# Substitutions in a minibinder against an Agrococcus DUF3145 protein

The target was a DUF3145 domain-containing protein from Agrococcus, possibly represented here by a single domain.

Target sequence: MALNATNAHHAHGMVTIHAAQRALQLHLEWAVGRALGAASGFSFEWEAQPAQAGSFRATSAWDGSVGTGAILASALREWEIPFEVTESSNDGLSVHYMATPELGLFTGTTDRGGSIVVDEHRIHLAFAKHAGDADGLASEFGRLLGVPWDTELEPLRHAQDLSRTIWMDRAV

Starting minibinder, 67 residues: SDDEEDKEKIQELMERLIKMVGSGKSKNSNGFSISWRVLAKIFPHIEDLIKNGDYEEAISLLEDLLA

This is the structural model for those sequences.
């Protein structure tokens, strides 16, 4: 009996599909199930995404070994849909994956409060890349913090709460 | 009404979908775009539905992709 898997550090997180056509739902569930090693299968509880007509969203917690977040993000990236994955372990830092079809995949390290942490090497590279170019440097810092991804995802993140509010107003 | 009518509908929808994707990464009416890479992953599932006689579901998925 192989015991290598029992020595892996445990991790947990969230996986969120922000928008997907119905035709993709089963495929996304299969992809997540394979990434999680779910013997009994995996399914989301899909709901309409009001920010994008005809699309659906879902979110789920997950448990696995350290590195599962990267496997999830890699598998989901192939479907060219907007998604987020978080991975946390006992190390105190977390990893945040954000993806959109236009921007591709963002990977960032986050602290316990959810703030992006950028190491000094990446900061040095930004200054070297944009010496004497304050606008370029500001844009690069935005990229390091995931700002373009946050900008594209923000309407999708809060649409459920907005949809419930709009629905209640119209129903009343 | 019957299997033959559904099979003809499926063929028509598949041809439209291939033409839509072949014209580039144009978004459909709901703002979705789908690449050949993603479409190639979906087709085996649709083929299985057809093979199992699940024509109504195959049509529904194809219409969703075209919507």
């Amino acid at each position: 009996m192989a015991l290598n898997a029992t020595n892996a550090h445990h991790a947990h997180g969230m996986v969120t599909i922000h928008a997907a056509q119905r035709a993709l739902q089963l495929h996304l569930e299969w992809a997540v199930g394979r990434a999680l090693g779910a013997a009994s299968g995996f399914s989301f509880e899909w709901e309409a995404q009001p920010a994008q007509a005809g699309s659906f969203r879902a979110t789920s917690a997950w448990d696995g070994s350290v590195g599962t977040g990267a496997i999830l993000a890699s598998a989901l990236r192939e479907w060219e849909i907007p998604f987020e994955v978080t991975e946390s372990s006992n190390d105190g830092l977390s990893v945040h994956y954000m993806a959109t079809p236009e921007l591709g995949l963002f990977t960032g390290t986050t602290d316990r409060g959810g703030s992006i942490v950028v190491d000094e090497h990446r900061i040095h590279l930004a200054f070297a890349k944009h010496a004497g170019d304050a606008d370029g440097l500001a844009s690069e810092f935005g990229r390091l913090l995931g700002v373009p991804w946050d900008t594209e995802l923000e309407p999708l993140r809060h649409a459920q709460d907005l949809s419930r509010t709009i629905w209640m107003d119209r129903a009343v | 009404s019957d299997d033959e009518e559904d099979k003809e509908k499926i063929q028509e929808l598949m041809e439209r979908l291939i033409k839509m994707v072949g014209s580039g990464k144009s978004k459909n009416s709901n703002g979705f775009s789908i690449s050949w890479r993603v479409l190639a992953k979906i087709f085996p599932h649709i083929e299985d539905l057809i093979k199992n006689g699940d024509y109504e579901e195959a049509i529904s998925l194809l219409e969703d992709l075209l919507a």

The target site comprised helical residues (Arg22, Ala23, Leu24, Leu26, His27, Trp30, Arg34, Glu78, Trp79) and loop residues (Gln21, Ala53, Gly54, Ser55, Glu80). The binder faced it with its second and third helices and the loop preceding helix 2.

All structures and effects on binding came from computation, not experiment. Each design was made from, and compared with, the best binder so far, called the template.

## Helices 2 and 3 at the target's Glu78, Trp79 and Ala23

Design 1 combined K41L, L61S and D64E, which likely made the binder tighter than the starting template. In helix 2, Leu41 gave up the lysine's salt bridge to target Glu78 but packed against that residue and Trp79. In helix 3, Ser61 lost the leucine's contact with target Ala23, while Glu64 traded hydrogen bonds around Gln21, Arg22 and Ala23 for a salt bridge to Arg22. The pose also shifted, and no single substitution could be credited. This design became the template.

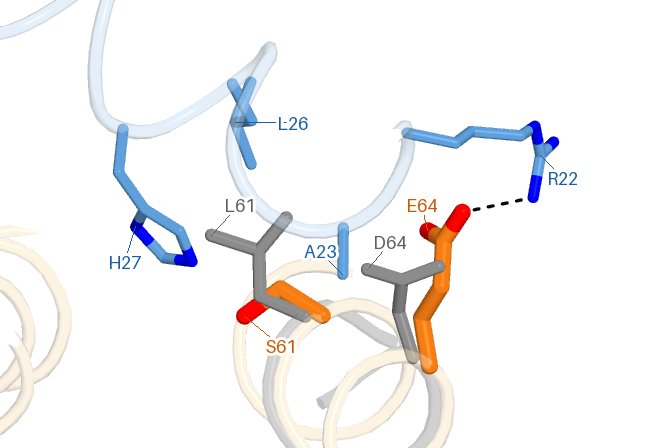
D64E and L61S near target Arg22, Ala23, Leu26 and His27, with old side chains in gray, new ones in orange and target residues in blue. Throughout, dashed lines are the polar contacts of just the one model drawn; a bond that most other predictions lack is treated as absent in the text.

With L41I, E64D and L65I, design 2 was predicted to leave the template much the better binder. The pose was different: Ile41 lay against target Thr86 and Ser94, away from Trp79, and binder positions 64 and 65 lost steady contact. Even chemically conservative substitutions thus failed to preserve the modelled arrangement.

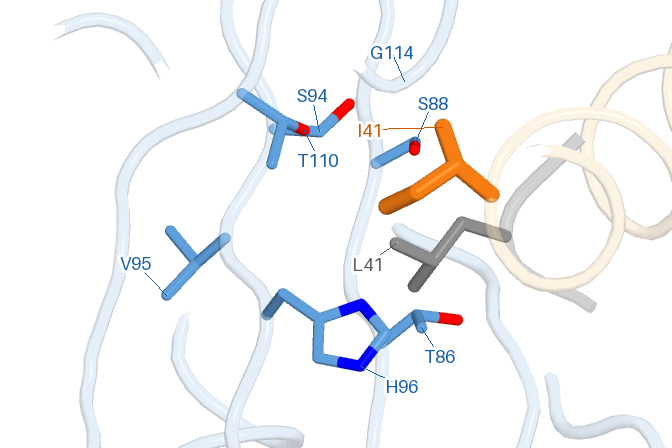
L41I near target Thr86, Ser94 and His96, with the old binder laid onto the new pose.

Design 3, R37Y alone, was computed to be worse than the template. Binder Arg37, in helix 2, had packed against target Glu78 and formed a salt bridge with it, whereas tyrosine only grazed Glu80. A positive charge probably suited this acidic edge better than a neutral ring.

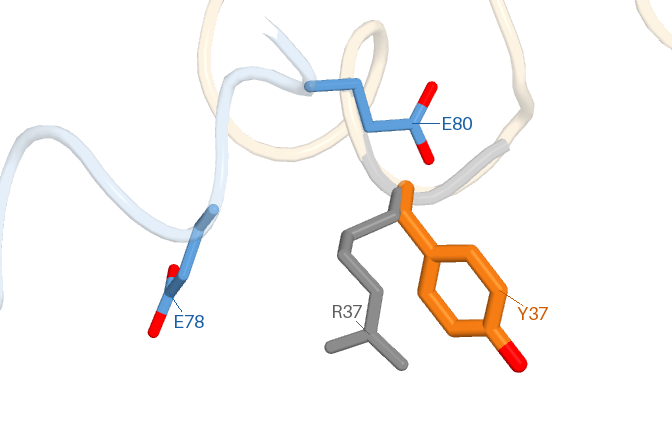
R37Y beside target Glu78 and Glu80.

For design 4, with R37W, L41F and I42M, scoring placed predicted binding far below the template. No reliable pose emerged. The replaced helix 2 residues had together covered target Glu78, Trp79 and His27, so lost charge or added bulk may have been responsible.

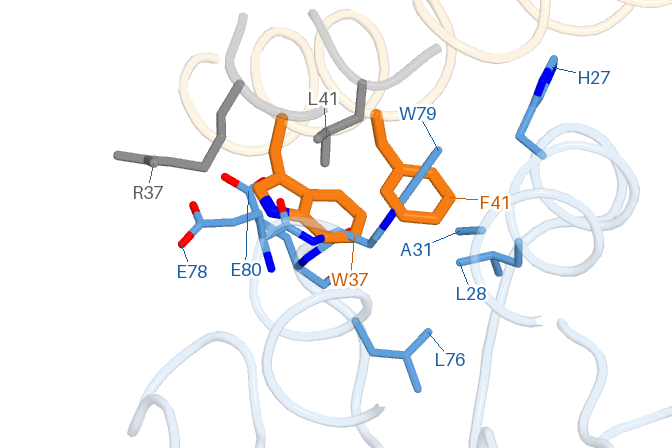
R37W and L41F near target Glu78, Trp79 and Glu80, laid onto the earlier pose.

L65V, the sole substitution in design 5, took predicted binding down. Binder Leu65 had rested on target Ala23, but valine made no steady contact. The pose shifted, costing the binder its Glu64 salt bridge and the packing of Phe32 on target Leu24. Reach and shape evidently mattered here beyond hydrophobicity.

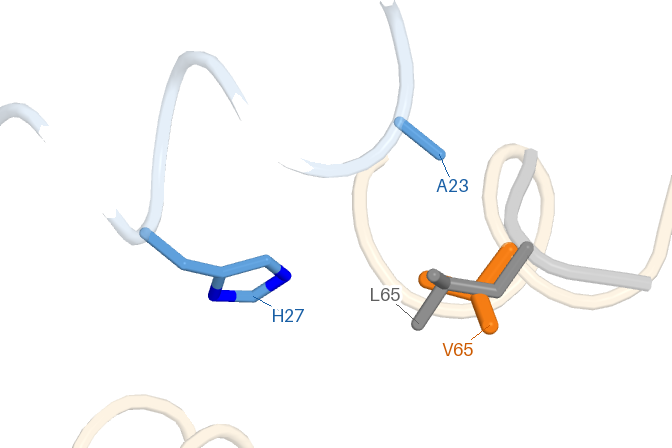
L65V near target Ala23 and His27.

## Helix 2 and its loop, from the target's Glu80 to Trp30

In design 6, S35A, L41Y and E64D likely made a much looser binder. Its placement on the target was uncertain. Alanine removed the loop hydroxyl that had hydrogen-bonded to target Glu80, tyrosine added bulk beside Trp79, and aspartate shortened the side chain facing Arg22. Their effects could not be separated.

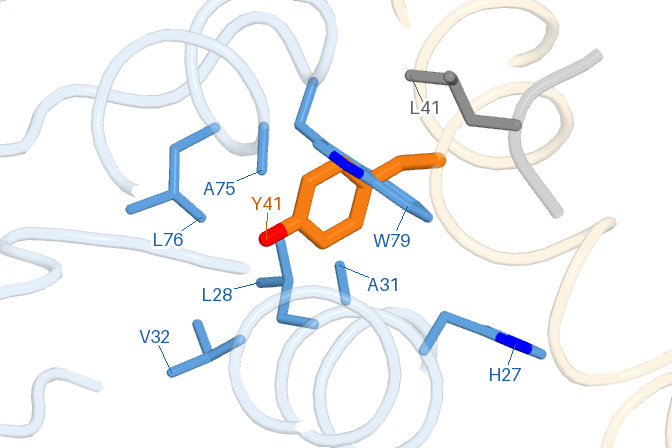
L41Y near target His27, Leu76 and Trp79, laid onto the earlier pose.

With L41G, I42V and E47D, design 7 was expected to be far outperformed by the template. Gly41 gave up the leucine's packing and barely reached target Trp30 and Trp79. Val42 still packed on target His27 and Trp79, and binder position 47 had no steady contact in either form. Lost packing was the visible change, but was not shown to be the cause.

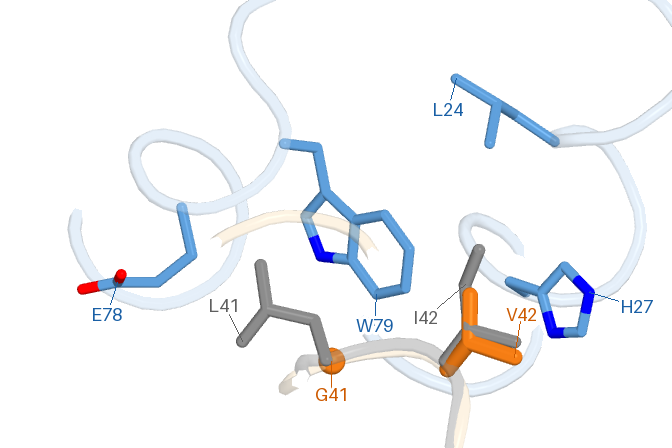
I42V and L41G beside target Leu24, His27, Glu78 and Trp79.

Design 8 carried V38R, P44V and H45T and was modelled as far worse than the template. It found no dependable pose. Binder Val38 had packed on target Trp79 and Glu80, and Pro44 on Trp30. Binder His45 had lain against target Leu26, His27 and Trp30 and hydrogen-bonded to His27, a span that threonine was probably too short to cover.

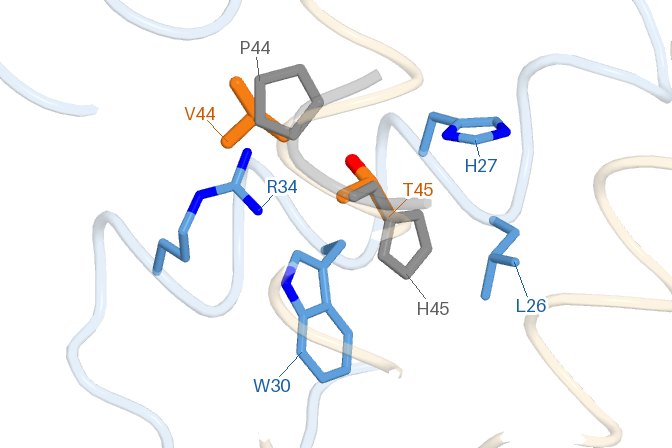
H45T and P44V near target Leu26, His27, Trp30 and Arg34.

S35M, I46T and D48L placed design 9 far below the template in predicted binding. Met35 lost the hydrogen bond to target Glu80, and binder Arg37 and Val38 lost their packing nearby. Thr46 remained marginal to target His27 and Leu48 kept the contact with Trp30, so the loss seemed to center on the Glu80 end. A new hydrogen bond from binder Ser61 to target His27 did not compensate.

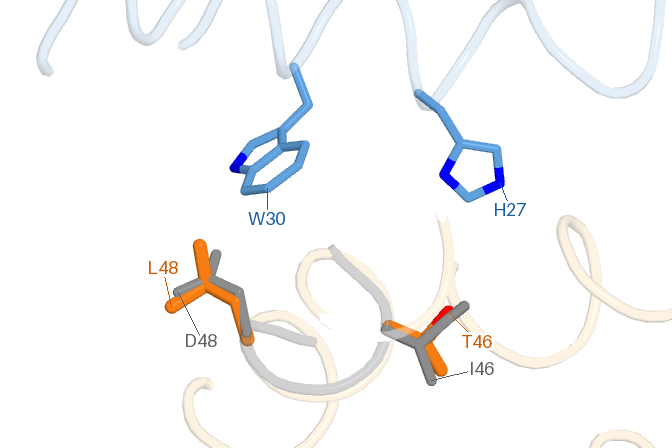
D48L and I46T near target His27 and Trp30.

In design 10, P44E alone brought predicted binding up. Glutamate preserved the proline's packing on target Trp30 and added a salt bridge to Arg34. Its methylenes could plausibly lie against the ring while its carboxylate reached the arginine, and removing a proline may also have steadied helix 2. This design became the template.

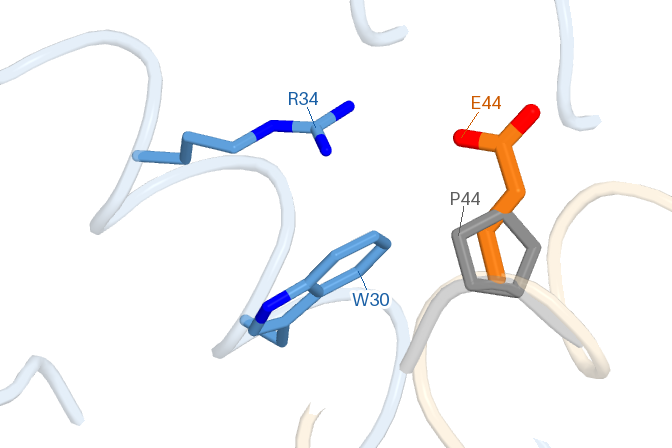
P44E beside target Trp30 and Arg34.

L41Y, E44V and I46N likely made design 11 a far looser binder than the new template. No pose could be assigned with confidence. Valine could not form the salt bridge to target Arg34, tyrosine again put a ring beside Trp79, and asparagine replaced a hydrophobic residue that may have supported the binder's fold.

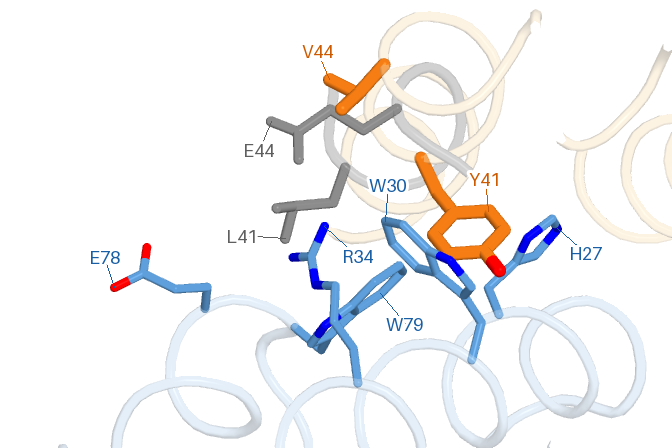
L41Y and E44V near target Trp30, Arg34, Glu78 and Trp79, laid onto the earlier pose.

## Helix 3 and neighboring positions, along the target's Arg22 to Trp30

With I34M, E57K and E64Q, design 12 was expected to roughly match the template, which was retained. Binder position 34 stayed out of steady contact, and Lys57 only brushed target Leu26, where glutamate had packed. Gln64 packed on target Arg22 and Ala23 just as Glu64 did in this template, which no longer showed that salt bridge. The charge at position 64 therefore seemed dispensable.

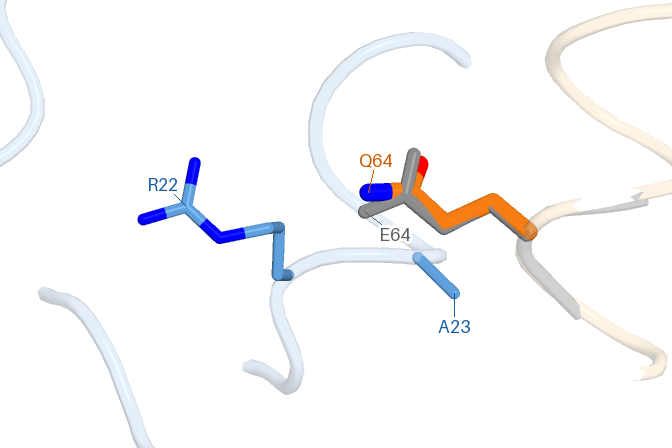
E64Q beside target Arg22 and Ala23.

Design 13, with L41G, E57I and E64S, was computed to be about equivalent and was not carried forward. Gly41 lost the packing on target Glu78 and Trp79, while Ile57 and Ser64 only skimmed Leu26 and Ala23, respectively. The contacts did not explain this tolerance, which cautioned against blaming L41G alone for design 7.

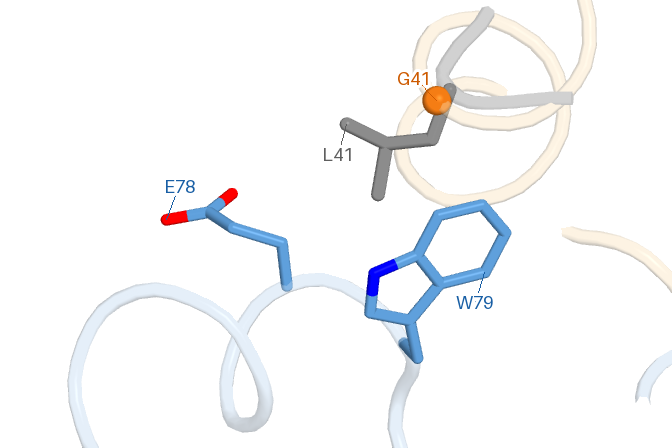
L41G beside target Glu78 and Trp79.

F32M, S35R and E44D put design 14 below the template in predicted binding. Met32 kept the phenylalanine's contacts with target Gln21, Ala23 and Leu24, and Arg35 replaced the hydrogen bond to Glu80 with a salt bridge. Asp44 still packed on target Trp30 but lost the bridge to Arg34, consistent with a need for glutamate's length, although this was not isolated.

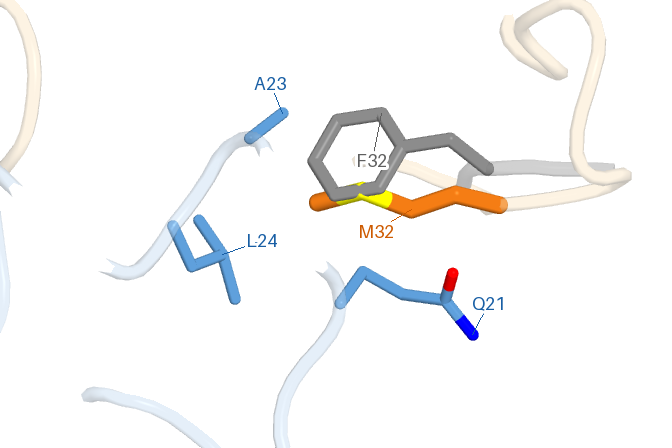
F32M beside target Gln21, Ala23 and Leu24.

L41M, D48T and S61K sent predicted binding sharply down in design 15. Met41 packed much as leucine had, but Thr48 lost the hydrogen bond that Asp48 made to target Trp30 in this template. Lys61 pressed on target Leu26 and His27, while binder His45 and Glu57 lost contact with Leu26, suggesting that the long side chain crowded its neighbors.

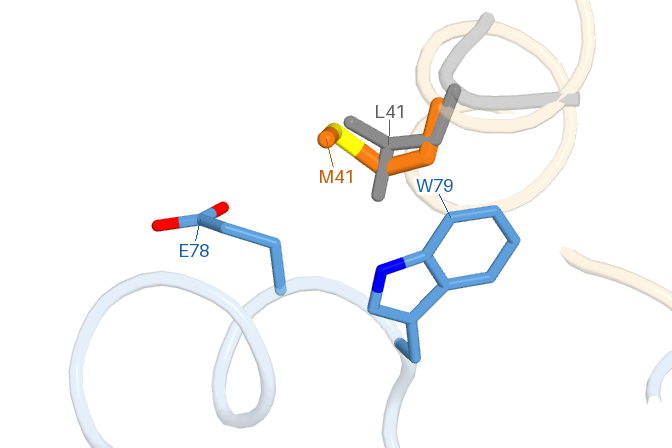
L41M beside target Glu78 and Trp79.

## The binder loop and flanking helices, around the target's Gln21 and Ser55

In design 16, E8A, F32Q and I42V likely made the binder tighter. Gln32 gave up packing on target Ala23 and Leu24, stayed against Gln21, and hydrogen-bonded to Ser55 and the Gly54 backbone. The surrounding loop also engaged: binder Asn30 packed on target Gly54, Ser33 made a backbone hydrogen bond to Gln21, and Ile34 packed on Leu24. Val42 lost target Leu24 but kept His27 and Trp79, and position 8, in helix 1, had no steady contact. An amide suited to the polar target loop was a plausible, though unisolated, explanation. This design became the template.

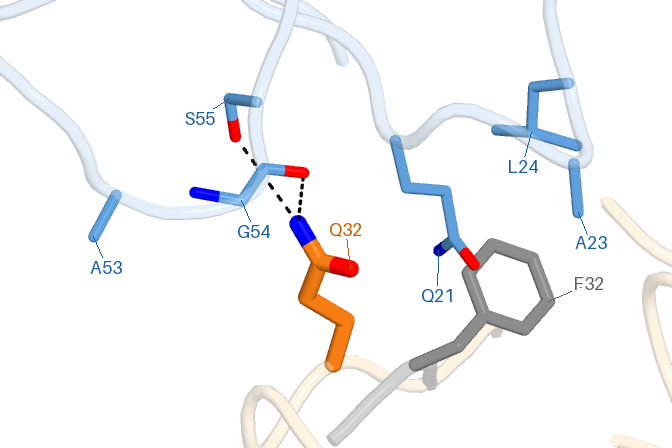
F32Q among target Gln21, Ala53, Gly54 and Ser55.

With I34V alone, design 17 was predicted to match the template, which stayed in place. Valine still packed on target Leu24, so isoleucine's extra carbon appeared unnecessary. Binder Arg37 gained a salt bridge to target Glu78 without evident benefit.

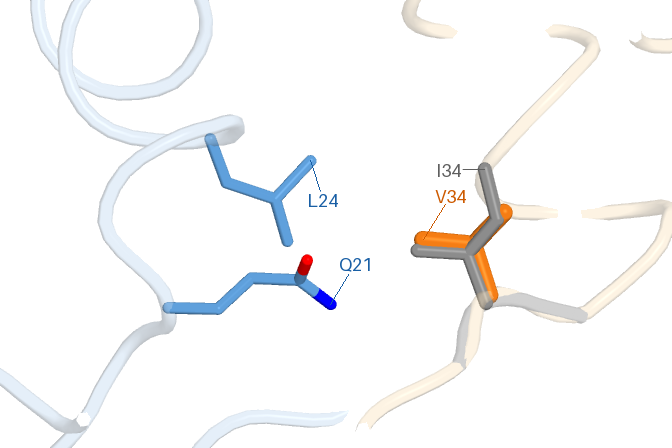
I34V near target Gln21 and Leu24.

Design 18, carrying M14K, L41R and S61A, was modelled as about equivalent and was not adopted. Arg41 preserved the packing on target Glu78 and Trp79 and added a salt bridge to Glu78, while binder Glu64 lost contact with target Arg22. Binder position 14 remained away from the interface, and Ala61 was as peripheral as serine.

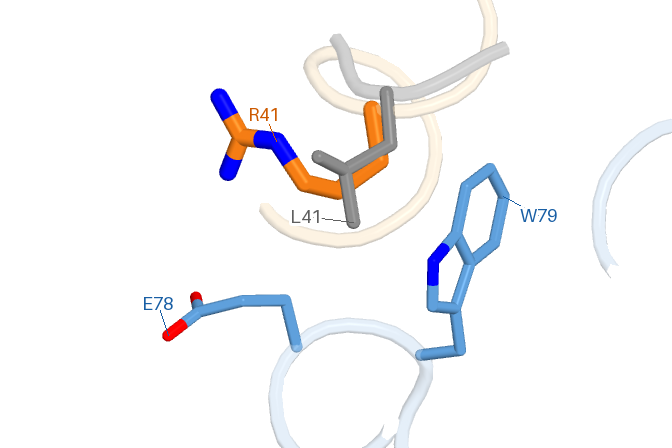
L41R beside target Glu78 and Trp79.

Q32M, E64Q and L65K left design 19 far below the template in predicted binding. The model could not settle on a pose. Methionine lacked the amide that had bonded to target Gly54 and Ser55, and lysine brought charge to the hydrophobic contact with Ala23. These were likelier causes than E64Q, which design 12 had accommodated.

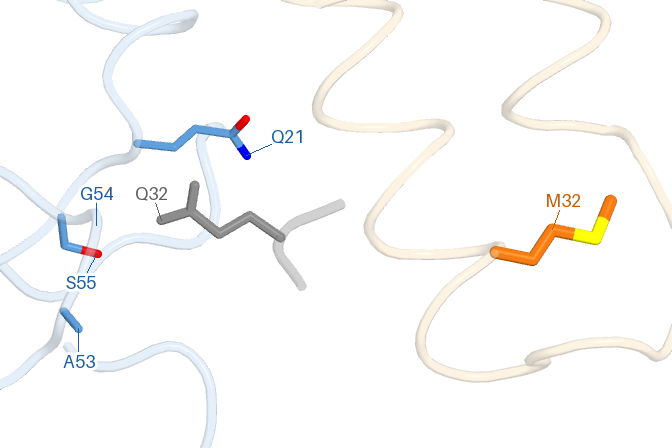
Q32M near target Gln21, Gly54 and Ser55, laid onto the earlier pose.

## The interface as a whole

Design 16 was the best overall, with a confidently modelled interface and predicted binding far better than at the start. It carried E8A, F32Q, K41L, I42V, P44E, L61S and D64E.

Final sequence: SDDEEDKAKIQELMERLIKMVGSGKSKNSNGQSISWRVLALVFEHIEDLIKNGDYEEAISSLEELLA

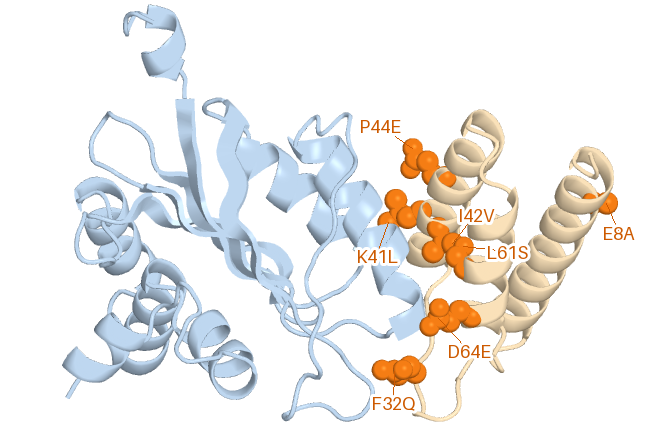
The final complex, with the target in pale blue, the binder in pale orange and side chains that differ from the start as orange spheres.

The predictions favored hydrophobic packing flanked by polar side chains of suitable length. Single substitutions gave the clearest support, favoring binder Glu44 against target Trp30 and Arg34, leucine over valine at 65 against Ala23, and arginine over tyrosine at 37 near Glu78. Isoleucine and valine served equally at binder position 34 against target Leu24.

Less directly, the predictions favored binder Gln32 for hydrogen bonds to target Gly54 and Ser55, Ser35 for Glu80, and Asp48 for Trp30. Binder Val38 and Val42 supplied compact packing around target Trp79, and His45 spanned Leu26, His27 and Trp30. Binder positions 57 and 64 were more permissive, and position 41 accepted leucine, arginine or even glycine in some backgrounds.

The changes to avoid, mostly on the evidence of combined substitutions, were aromatic rings at binder position 41, replacement of Ser35 or Leu65, shorter side chains at 44, aspartate at 64, and a long side chain at 61, where the predictions favored serine or alanine.